The surface covered by the binder is a stretch of loop and the neighbouring strands on a RelE/StbE family addiction module toxin from the Parcubacteria group. It combines aromatic side chains, exposed backbone and charges of both signs.

Target sequence: MNWEVRKANRVKKQLQRIPSEYNQRIEAAIKNFKSNPFAGDIERIEGEKNIWRRRIGAYRILYEVFLKERVVLIADIRRRTSSTFK

Starting binder, a 93-residue minibinder: DLLDIVEKLNKLSKALLGKKRANTMRGIFLNFVVQIENGIPFDKAVKRIKKYMKKRVKKRGFTKKEIKIAKKILKKFIKEVKKELKKMEKEAQ

Predicted complex (target, then binder):
């Protein structure tokens, strides 16, 4: 059974700006959410119950998982920042 | 349901491994639950999640002691899921 993957409007624009070397990898990860949103190099956001981050090289995909509805909402895709000193 | 078991074992993970390691364990539990809900045969899902946990704990830098505890917690989680699936199957008859 597949998960429904939805993208915020800003994410559609962010995808257009992703360098070509990352495009395929990020699209593959988004496709993978359709089968299992908890695969790969993931981490739950501290203080949040259903918000997760998936690492893909220099990029992070921020997404919310609606377990009962089997929906994934992709909220943000951005490059890693130096604030990740933690 | 299976999500209740995830929450129960997440509380155990916090108690035995701390908050940061429990977040790692929660992802492993949910990965397993989604495999089961996708129809992956139970024994196959068990083999997959053990391999997945091995990779995740290595990448997150778990100590030898923490890995031992994580394995015990996962074993308990798998047993609880199996028990719940058997119960659900019996009630559906």
């Amino acid at each position: 059974m597949n998960w429904e993957v939805r993208k915020a409007n800003r994410v559609k624009k962010q995808l257009q700006r992703i360098p070509s070397e990352y495009n395929q990898r990020i699209e593959a990860a988004i496709k993978n959410f359709k089968s299992n949103p908890f695969a790969g190099d993931i981490e739950r956001i501290e203080g949040e119950k259903n918000i997760w981050r998936r690492r893909i090289g220099a990029y992070r995909i921020l997404y919310e998982v609606f377990l009962k509805e089997r929906v994934v909402l992709i909220a943000d895709i951005r490059r890693r920042t130096s604030s990740t000193f933690k | 349901d299976l999500l209740d078991i995830v929450e129960k074992l997440n509380k155990l993970s916090k108690a035995l491994l701390g908050k940061k390691r429990a977040n790692t364990m929660r992802g492993i539990f949910l990965n397993f639950v989604v495999q089961i809900e996708n129809g992956i045969p139970f024994d196959k899902a068990v083999k997959r999640i053990k391999k997945y946990m091995k990779k995740r704990v290595k990448k997150r830098g778990f100590t030898k002691k923490e890995i031992k505890i994580a394995k015990k917690i996962l074993k308990k989680f798998i047993k609880e899921v199996k028990k719940e699936l058997k119960k659900m199957e019996k009630e559906a008859q």

The binder's second helix lies across target Asn36, Phe38 and Trp52, while its third follows the target from Gly40 to Glu43. All structures and binding changes here are computed predictions, not measurements. Swapped residues always belong to the binder, and each candidate is built from and compared with the running best, initially the starting design.

## Gly27→His + Asn38→Gly

Binder Gly27 grazes target Phe38 and Trp52, while binder Asn38 hydrogen-bonds to target Arg70 and the Ser35 backbone. The pair of swaps is predicted to weaken binding severely, leaving no reliable bound arrangement. Histidine may crowd the aromatic patch, and glycine has no side chain for hydrogen bonding; either could be responsible.

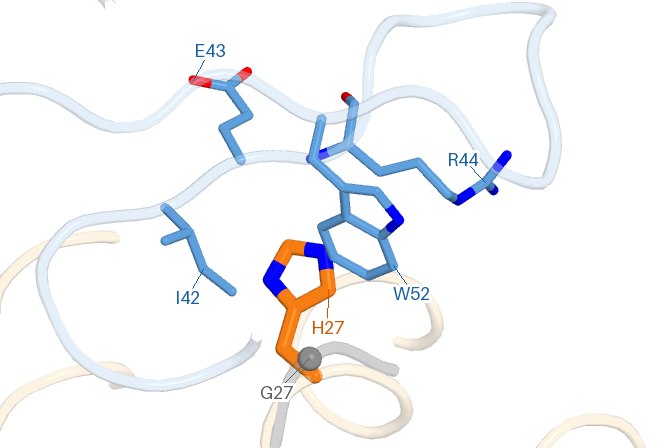
Gly27→His near target Ile42, Glu43, Arg44 and Trp52, with the old side chain gray, the new one orange and target residues blue. These views use one predicted model apiece and draw its polar contacts as dashes; the discussion ignores those that don't recur across predictions.

## Glu37→Gln + Arg56→Gln

Glu37 forms a salt bridge with target Arg70. Arg56 rests against target Asp41, pairs with its charge and hydrogen-bonds to the Ile42 backbone. The modelled interface improves, and this candidate becomes the running best. Gln37 hydrogen-bonds to Arg70, Gln56 keeps the Ile42 bond, and binder Asn23 now packs against target Arg44. Neutral amides evidently suffice here, though the contacts do not clearly explain the gain or assign it to either swap.

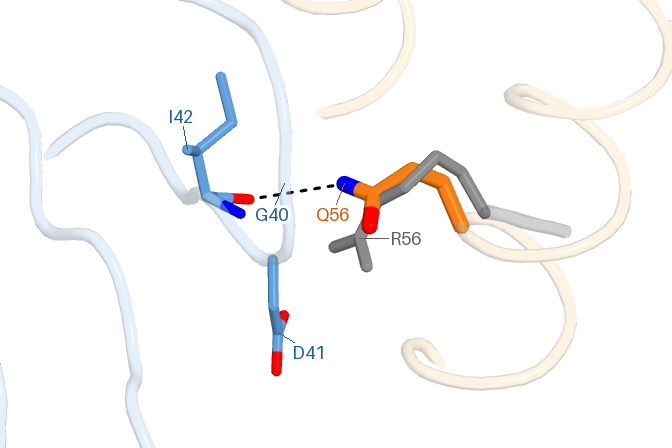
Arg56→Gln beside target Gly40, Asp41 and Ile42.

## Arg26→Val + Gly27→Gln + Val34→Thr

Arg26 lies against target Trp52 and the like-charged Arg44, Gly27 skims the aromatic patch, and Val34 contacts target Asn36 and Phe38. This candidate ranks far worse, with no dependable placement on the target. Enlarging Gly27 is common to this result and the first, hinting at limited room there, but no swap is isolated.

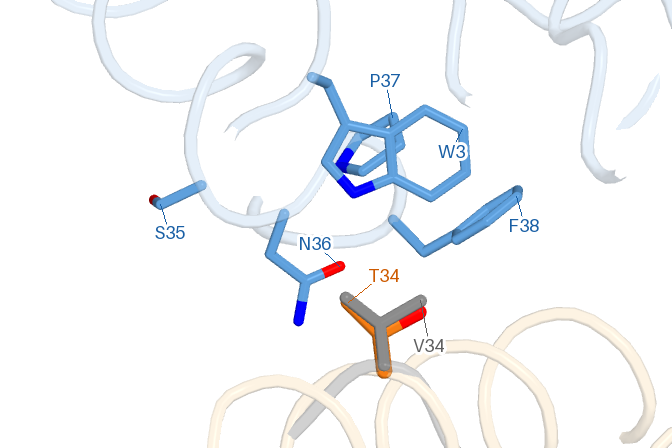
Val34→Thr, with the variant laid onto the earlier design's pose, near target Trp3, Ser35, Asn36, Pro37 and Phe38.

## Lys59→Arg

Lys59, on the third helix, packs against target Asp41 and makes a salt bridge with it. The swap is predicted to strengthen binding and is carried forward. Arg59 still leans on Asp41, but trades the salt bridge for a hydrogen bond to the target's Gly40 backbone. Its longer reach and broad guanidinium group probably make that backbone accessible.

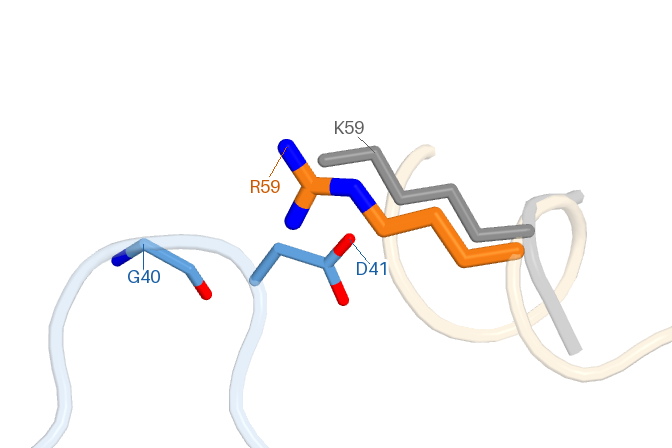
Lys59→Arg beside target Gly40 and Asp41.

## Tyr52→Glu + Arg60→His

Binder Tyr52 covers target Gly40 and hydrogen-bonds to the backbone of Phe38 and Gly40. Arg60 forms salt bridges with target Asp41 and Glu43, packs against Glu43 and bonds to the Ile42 backbone. The modelled interface deteriorates sharply. Both replacements make only glancing contact, and binder Gln56 shifts its bond from target Ile42 to Gly40. Shorter side chains and a move toward negative charge probably suit this acidic stretch poorly.

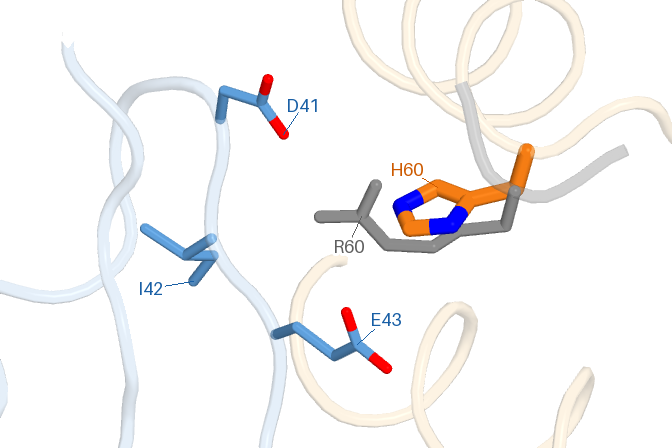
Arg60→His near target Asp41, Ile42 and Glu43.

## Arg59→Gln + Arg60→His

These adjacent arginines together engage the target from the Gly40 backbone to Glu43. Replacing both is predicted to be damaging. Gln59 touches Asp41 but misses the Gly40 bond, and His60 hydrogen-bonds to Glu43 without reproducing the salt bridges. The penalty is milder than in the previous candidate, which suggests, without proving, that losing Tyr52 contributed there.

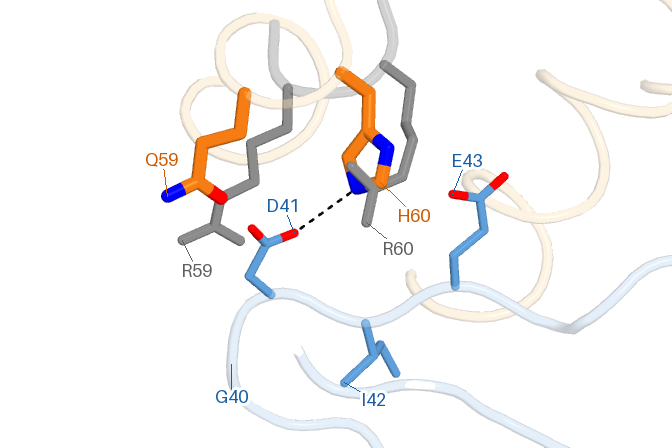
Arg59→Gln + Arg60→His beside target Gly40, Asp41, Ile42 and Glu43.

## Asn38→Val

In the running best, binder Asn38 hydrogen-bonds to the backbone of target Ser35. The candidate ranks much worse. Val38 only brushes Ser35, and neighbouring Gln37 loses its bond to target Arg70. Valine offers no polar group and branches close to the backbone, so it probably cannot secure this end of the helix.

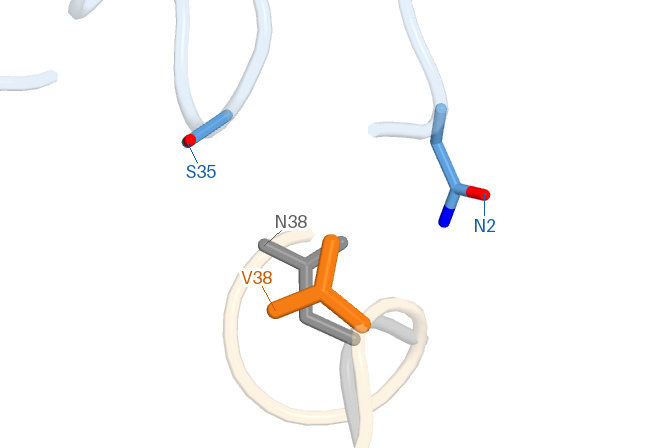
Asn38→Val near target Asn2 and Ser35.

## Arg59→Gln + Arg60→Gln

Arg59 supplies the bond to target Gly40, and Arg60 the salt bridges to Asp41 and Glu43. With glutamine at both positions, binding is predicted to weaken. Gln59 packs against Asp41 and Gln60 hydrogen-bonds to it, but neither reaches the target backbone. Binder Leu30 also loses target Leu67. Neutral polar groups appear to be incomplete substitutes for arginine at this acidic edge.

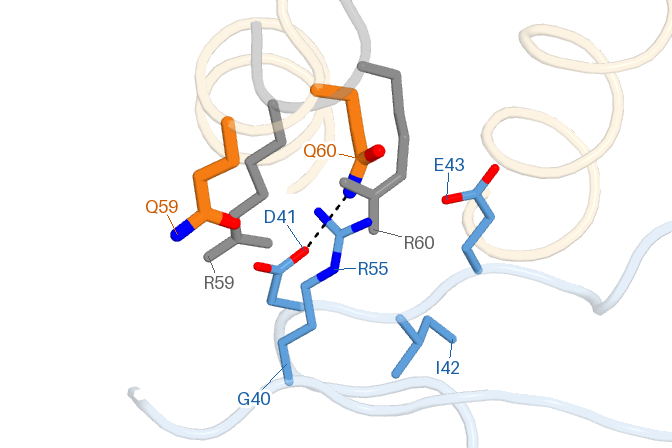
Arg59→Gln + Arg60→Gln near target Gly40, Asp41, Ile42, Glu43 and Arg55.

## Leu30→Phe + Asn31→Arg + Gln37→Arg

Leu30 nestles against target Phe38, Trp52 and Leu67. Asn31 hydrogen-bonds to target Asn36 and the Phe38 backbone, and Gln37 to target Arg70. The combination is predicted to be highly damaging, and no credible complex emerges. Arg31 may be too long for the loop, and Arg37 would face another positive charge, but the individual effects cannot be separated.

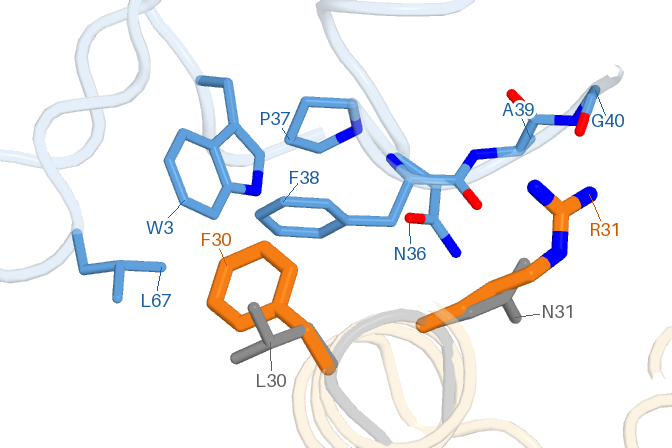
Leu30→Phe + Asn31→Arg, with the variant laid onto the earlier design's pose, near target Trp3, Asn36, Phe38 and Leu67.

## Asn23→Gln + Arg60→Phe

Asn23 packs against and hydrogen-bonds to target Arg44, while Arg60 spans target Asp41 to Glu43. The modelled interface deteriorates. Gln23 touches Arg44 and Glu46 without that hydrogen bond, and Phe60 merely rests on Glu43. An aromatic ring cannot neutralize carboxylates, so lost polar contacts, at either or both positions, are the likely cause.

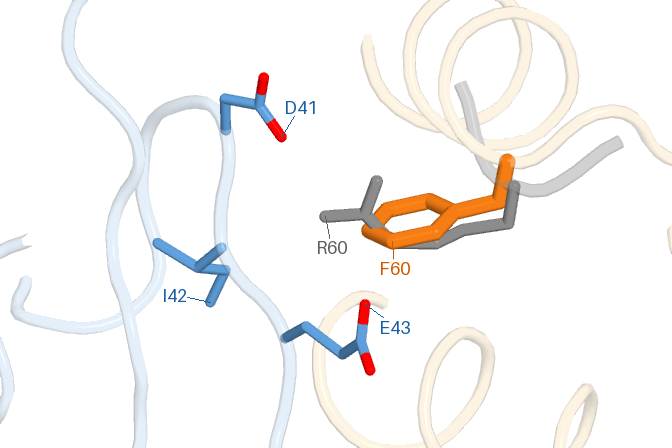
Arg60→Phe beside target Asp41, Ile42 and Glu43.

## Arg21→Gln

Arg21 sits on the second helix and has no persistent contact with the target. The swap is predicted to be tolerated, ranking about level with the running best, and is not carried forward. Gln21 likewise stays clear of the target, which probably explains why removing the charge matters so little.

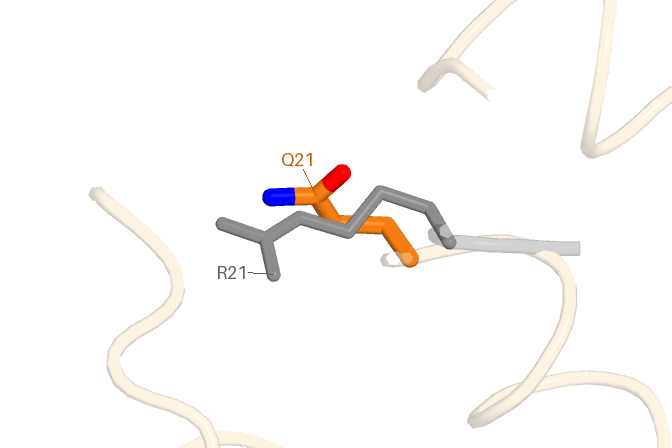
Arg21→Gln, with no target residue close enough to be drawn.

## Leu30→Phe + Arg60→Ala

Leu30 occupies the target's hydrophobic patch, and Arg60 faces its acidic edge. This candidate ranks worse. Phe30 retains contact with target Phe38, Trp52 and Leu67, whereas Ala60 loses touch with the target. Truncating Arg60 is therefore the likelier cause. The ring can apparently fit at position 30, although its own effect remains unknown.

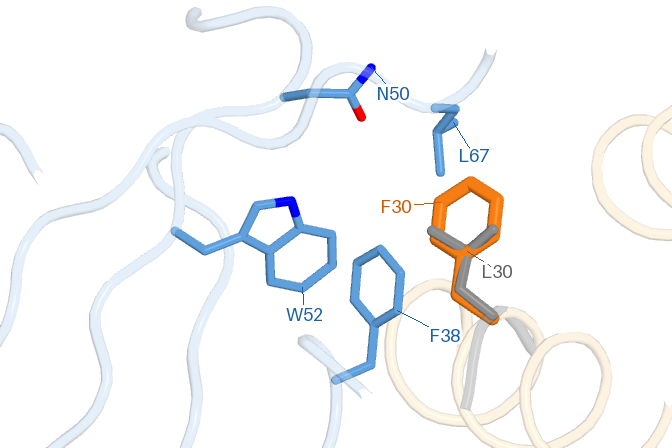
Leu30→Phe among target Phe38, Asn50, Trp52 and Leu67.

## Arg26→Leu + Phe32→Leu + Val34→Thr

Arg26 presses against the like-charged target Arg44, binder Phe32 makes no lasting target contact, and Val34 touches target Asn36 and Phe38. The trio is predicted to be advantageous and becomes the running best. Leu26 packs against target Trp52, Thr34 stays on Asn36, and Leu32 remains off the interface. Binder Lys19 gains a salt bridge to target Glu46, while Asn23 loses its bond to Arg44.

Exchanging charge repulsion for hydrophobic contact at position 26 is a plausible reason, though no swap is isolated. The earlier candidate with Val26 also removed that charge and carried Thr34, so its collapse more likely reflects Gln27 or valine's different shape.

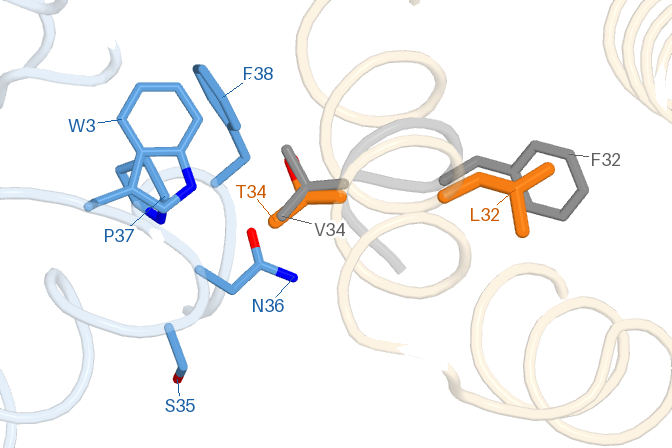
Phe32→Leu + Val34→Thr, shown with target Trp3, Ser35, Asn36, Pro37 and Phe38.

## Thr34→Gln

Thr34 sits against target Asn36. Binding is predicted to weaken with this swap. Yet Gln34 hydrogen-bonds to target Trp3, Arg70 and the backbone of Met1 and Ser35. Elsewhere, binder Leu30 loses target Leu67, and Lys19 no longer packs against Glu46. The longer side chain may win local bonds at the expense of how the whole helix sits.

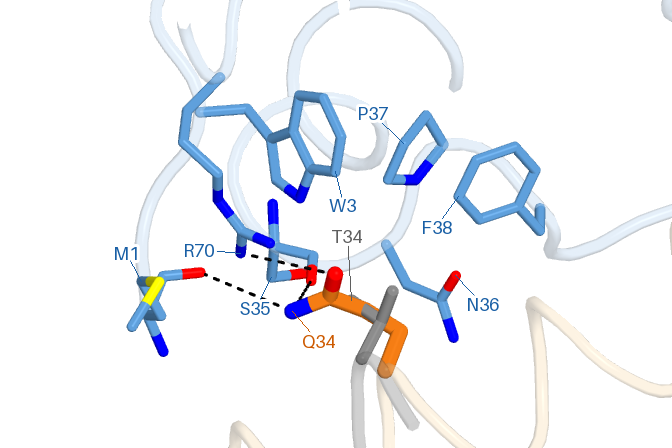
Thr34→Gln among target Met1, Trp3, Ser35, Asn36, Phe38 and Arg70.

## Asn38→Asp

Binder Asn38 now hydrogen-bonds to target Asn2 as well as the Ser35 backbone. Despite the similar shapes of the old and new side chains, the modelled interface deteriorates drastically. Asp38 bonds to the target's Met1 backbone instead, and binder Lys19 loses its salt bridge to Glu46. Like valine and glycine, aspartate has no side-chain hydrogen-bond donor, suggesting that the amide is what this site needs.

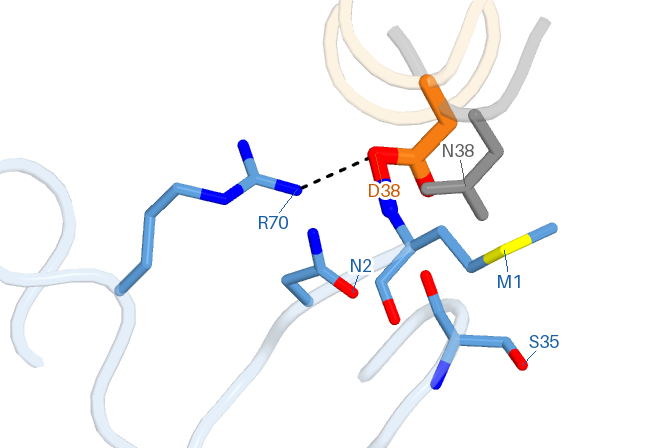
Asn38→Asp near target Met1, Asn2, Ser35 and Arg70.

## Gln56→Met + Arg60→Gly

Both Gln56 and Arg60 hydrogen-bonds partner the target's Ile42 backbone, and Arg60 adds its salt bridges. The candidate ranks worse. Met56 only packs against Ile42, Gly60 makes no sustained contact, and binder Arg59 loses its bond to target Gly40. The lost polar contacts probably loosen the third helix, which glycine may also destabilize.

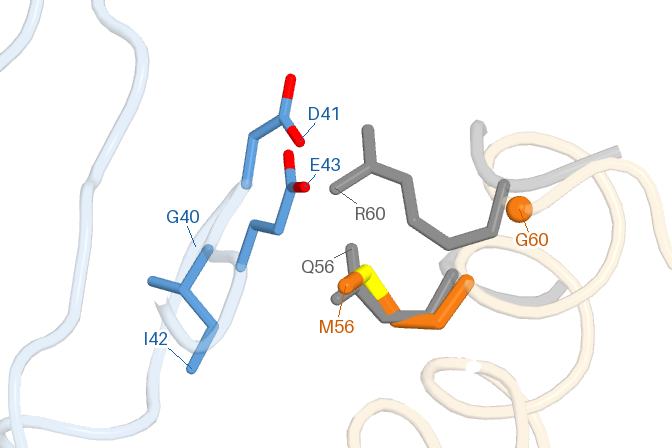
Gln56→Met + Arg60→Gly near target Gly40, Asp41, Ile42 and Glu43.

## What the target wants

The best design overall carries Arg26→Leu + Phe32→Leu + Val34→Thr + Glu37→Gln + Arg56→Gln + Lys59→Arg. It ranks far better than the start, and its interface is predicted with confidence.

Final binder: DLLDIVEKLNKLSKALLGKKRANTMLGIFLNLVTQIQNGIPFDKAVKRIKKYMKKQVKRRGFTKKEIKIAKKILKKFIKEVKKELKKMEKEAQ

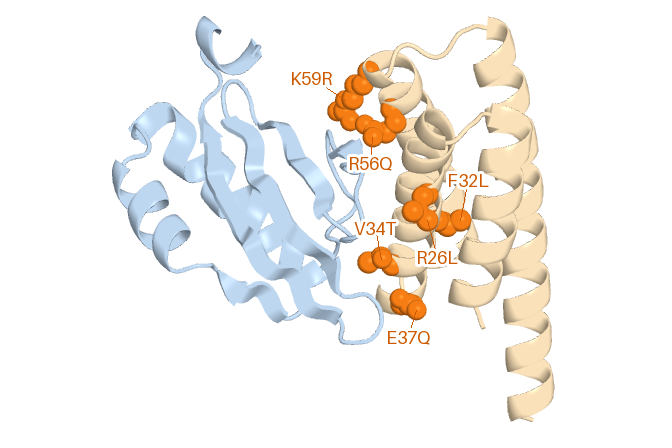
The whole final complex, with the target pale blue, the binder pale orange and side chains that differ from the start as orange spheres.

On the binder's second helix, the predictions favor hydrophobic side chains at 26 and 30, facing target Trp52, Phe38 and Leu67, and a compact residue such as threonine at 34. Neutral amides suit the surrounding polar sites: Asn31 at the target loop, Gln37 at target Arg70 and, most clearly, Asn38 at target Asn2 and Ser35. Binder Lys19 and Asn23 complete the contact at target Glu46 and Arg44.

On the third helix, the predictions favor side chains that reach the target's exposed backbone: Tyr52, Gln56, Arg59 and Arg60, the last also pairing with target Asp41 and Glu43. Every candidate lacking Arg60 ranks worse, although each contains another swap.

The clearest things to avoid are valine or aspartate at binder position 38 and glutamine at 34, whose added hydrogen bonds do not yield a better modelled interface. On weaker evidence from combined swaps, the predictions also disfavor bulk at 27, an acid at 52, and positive charge facing target Arg44 or Arg70.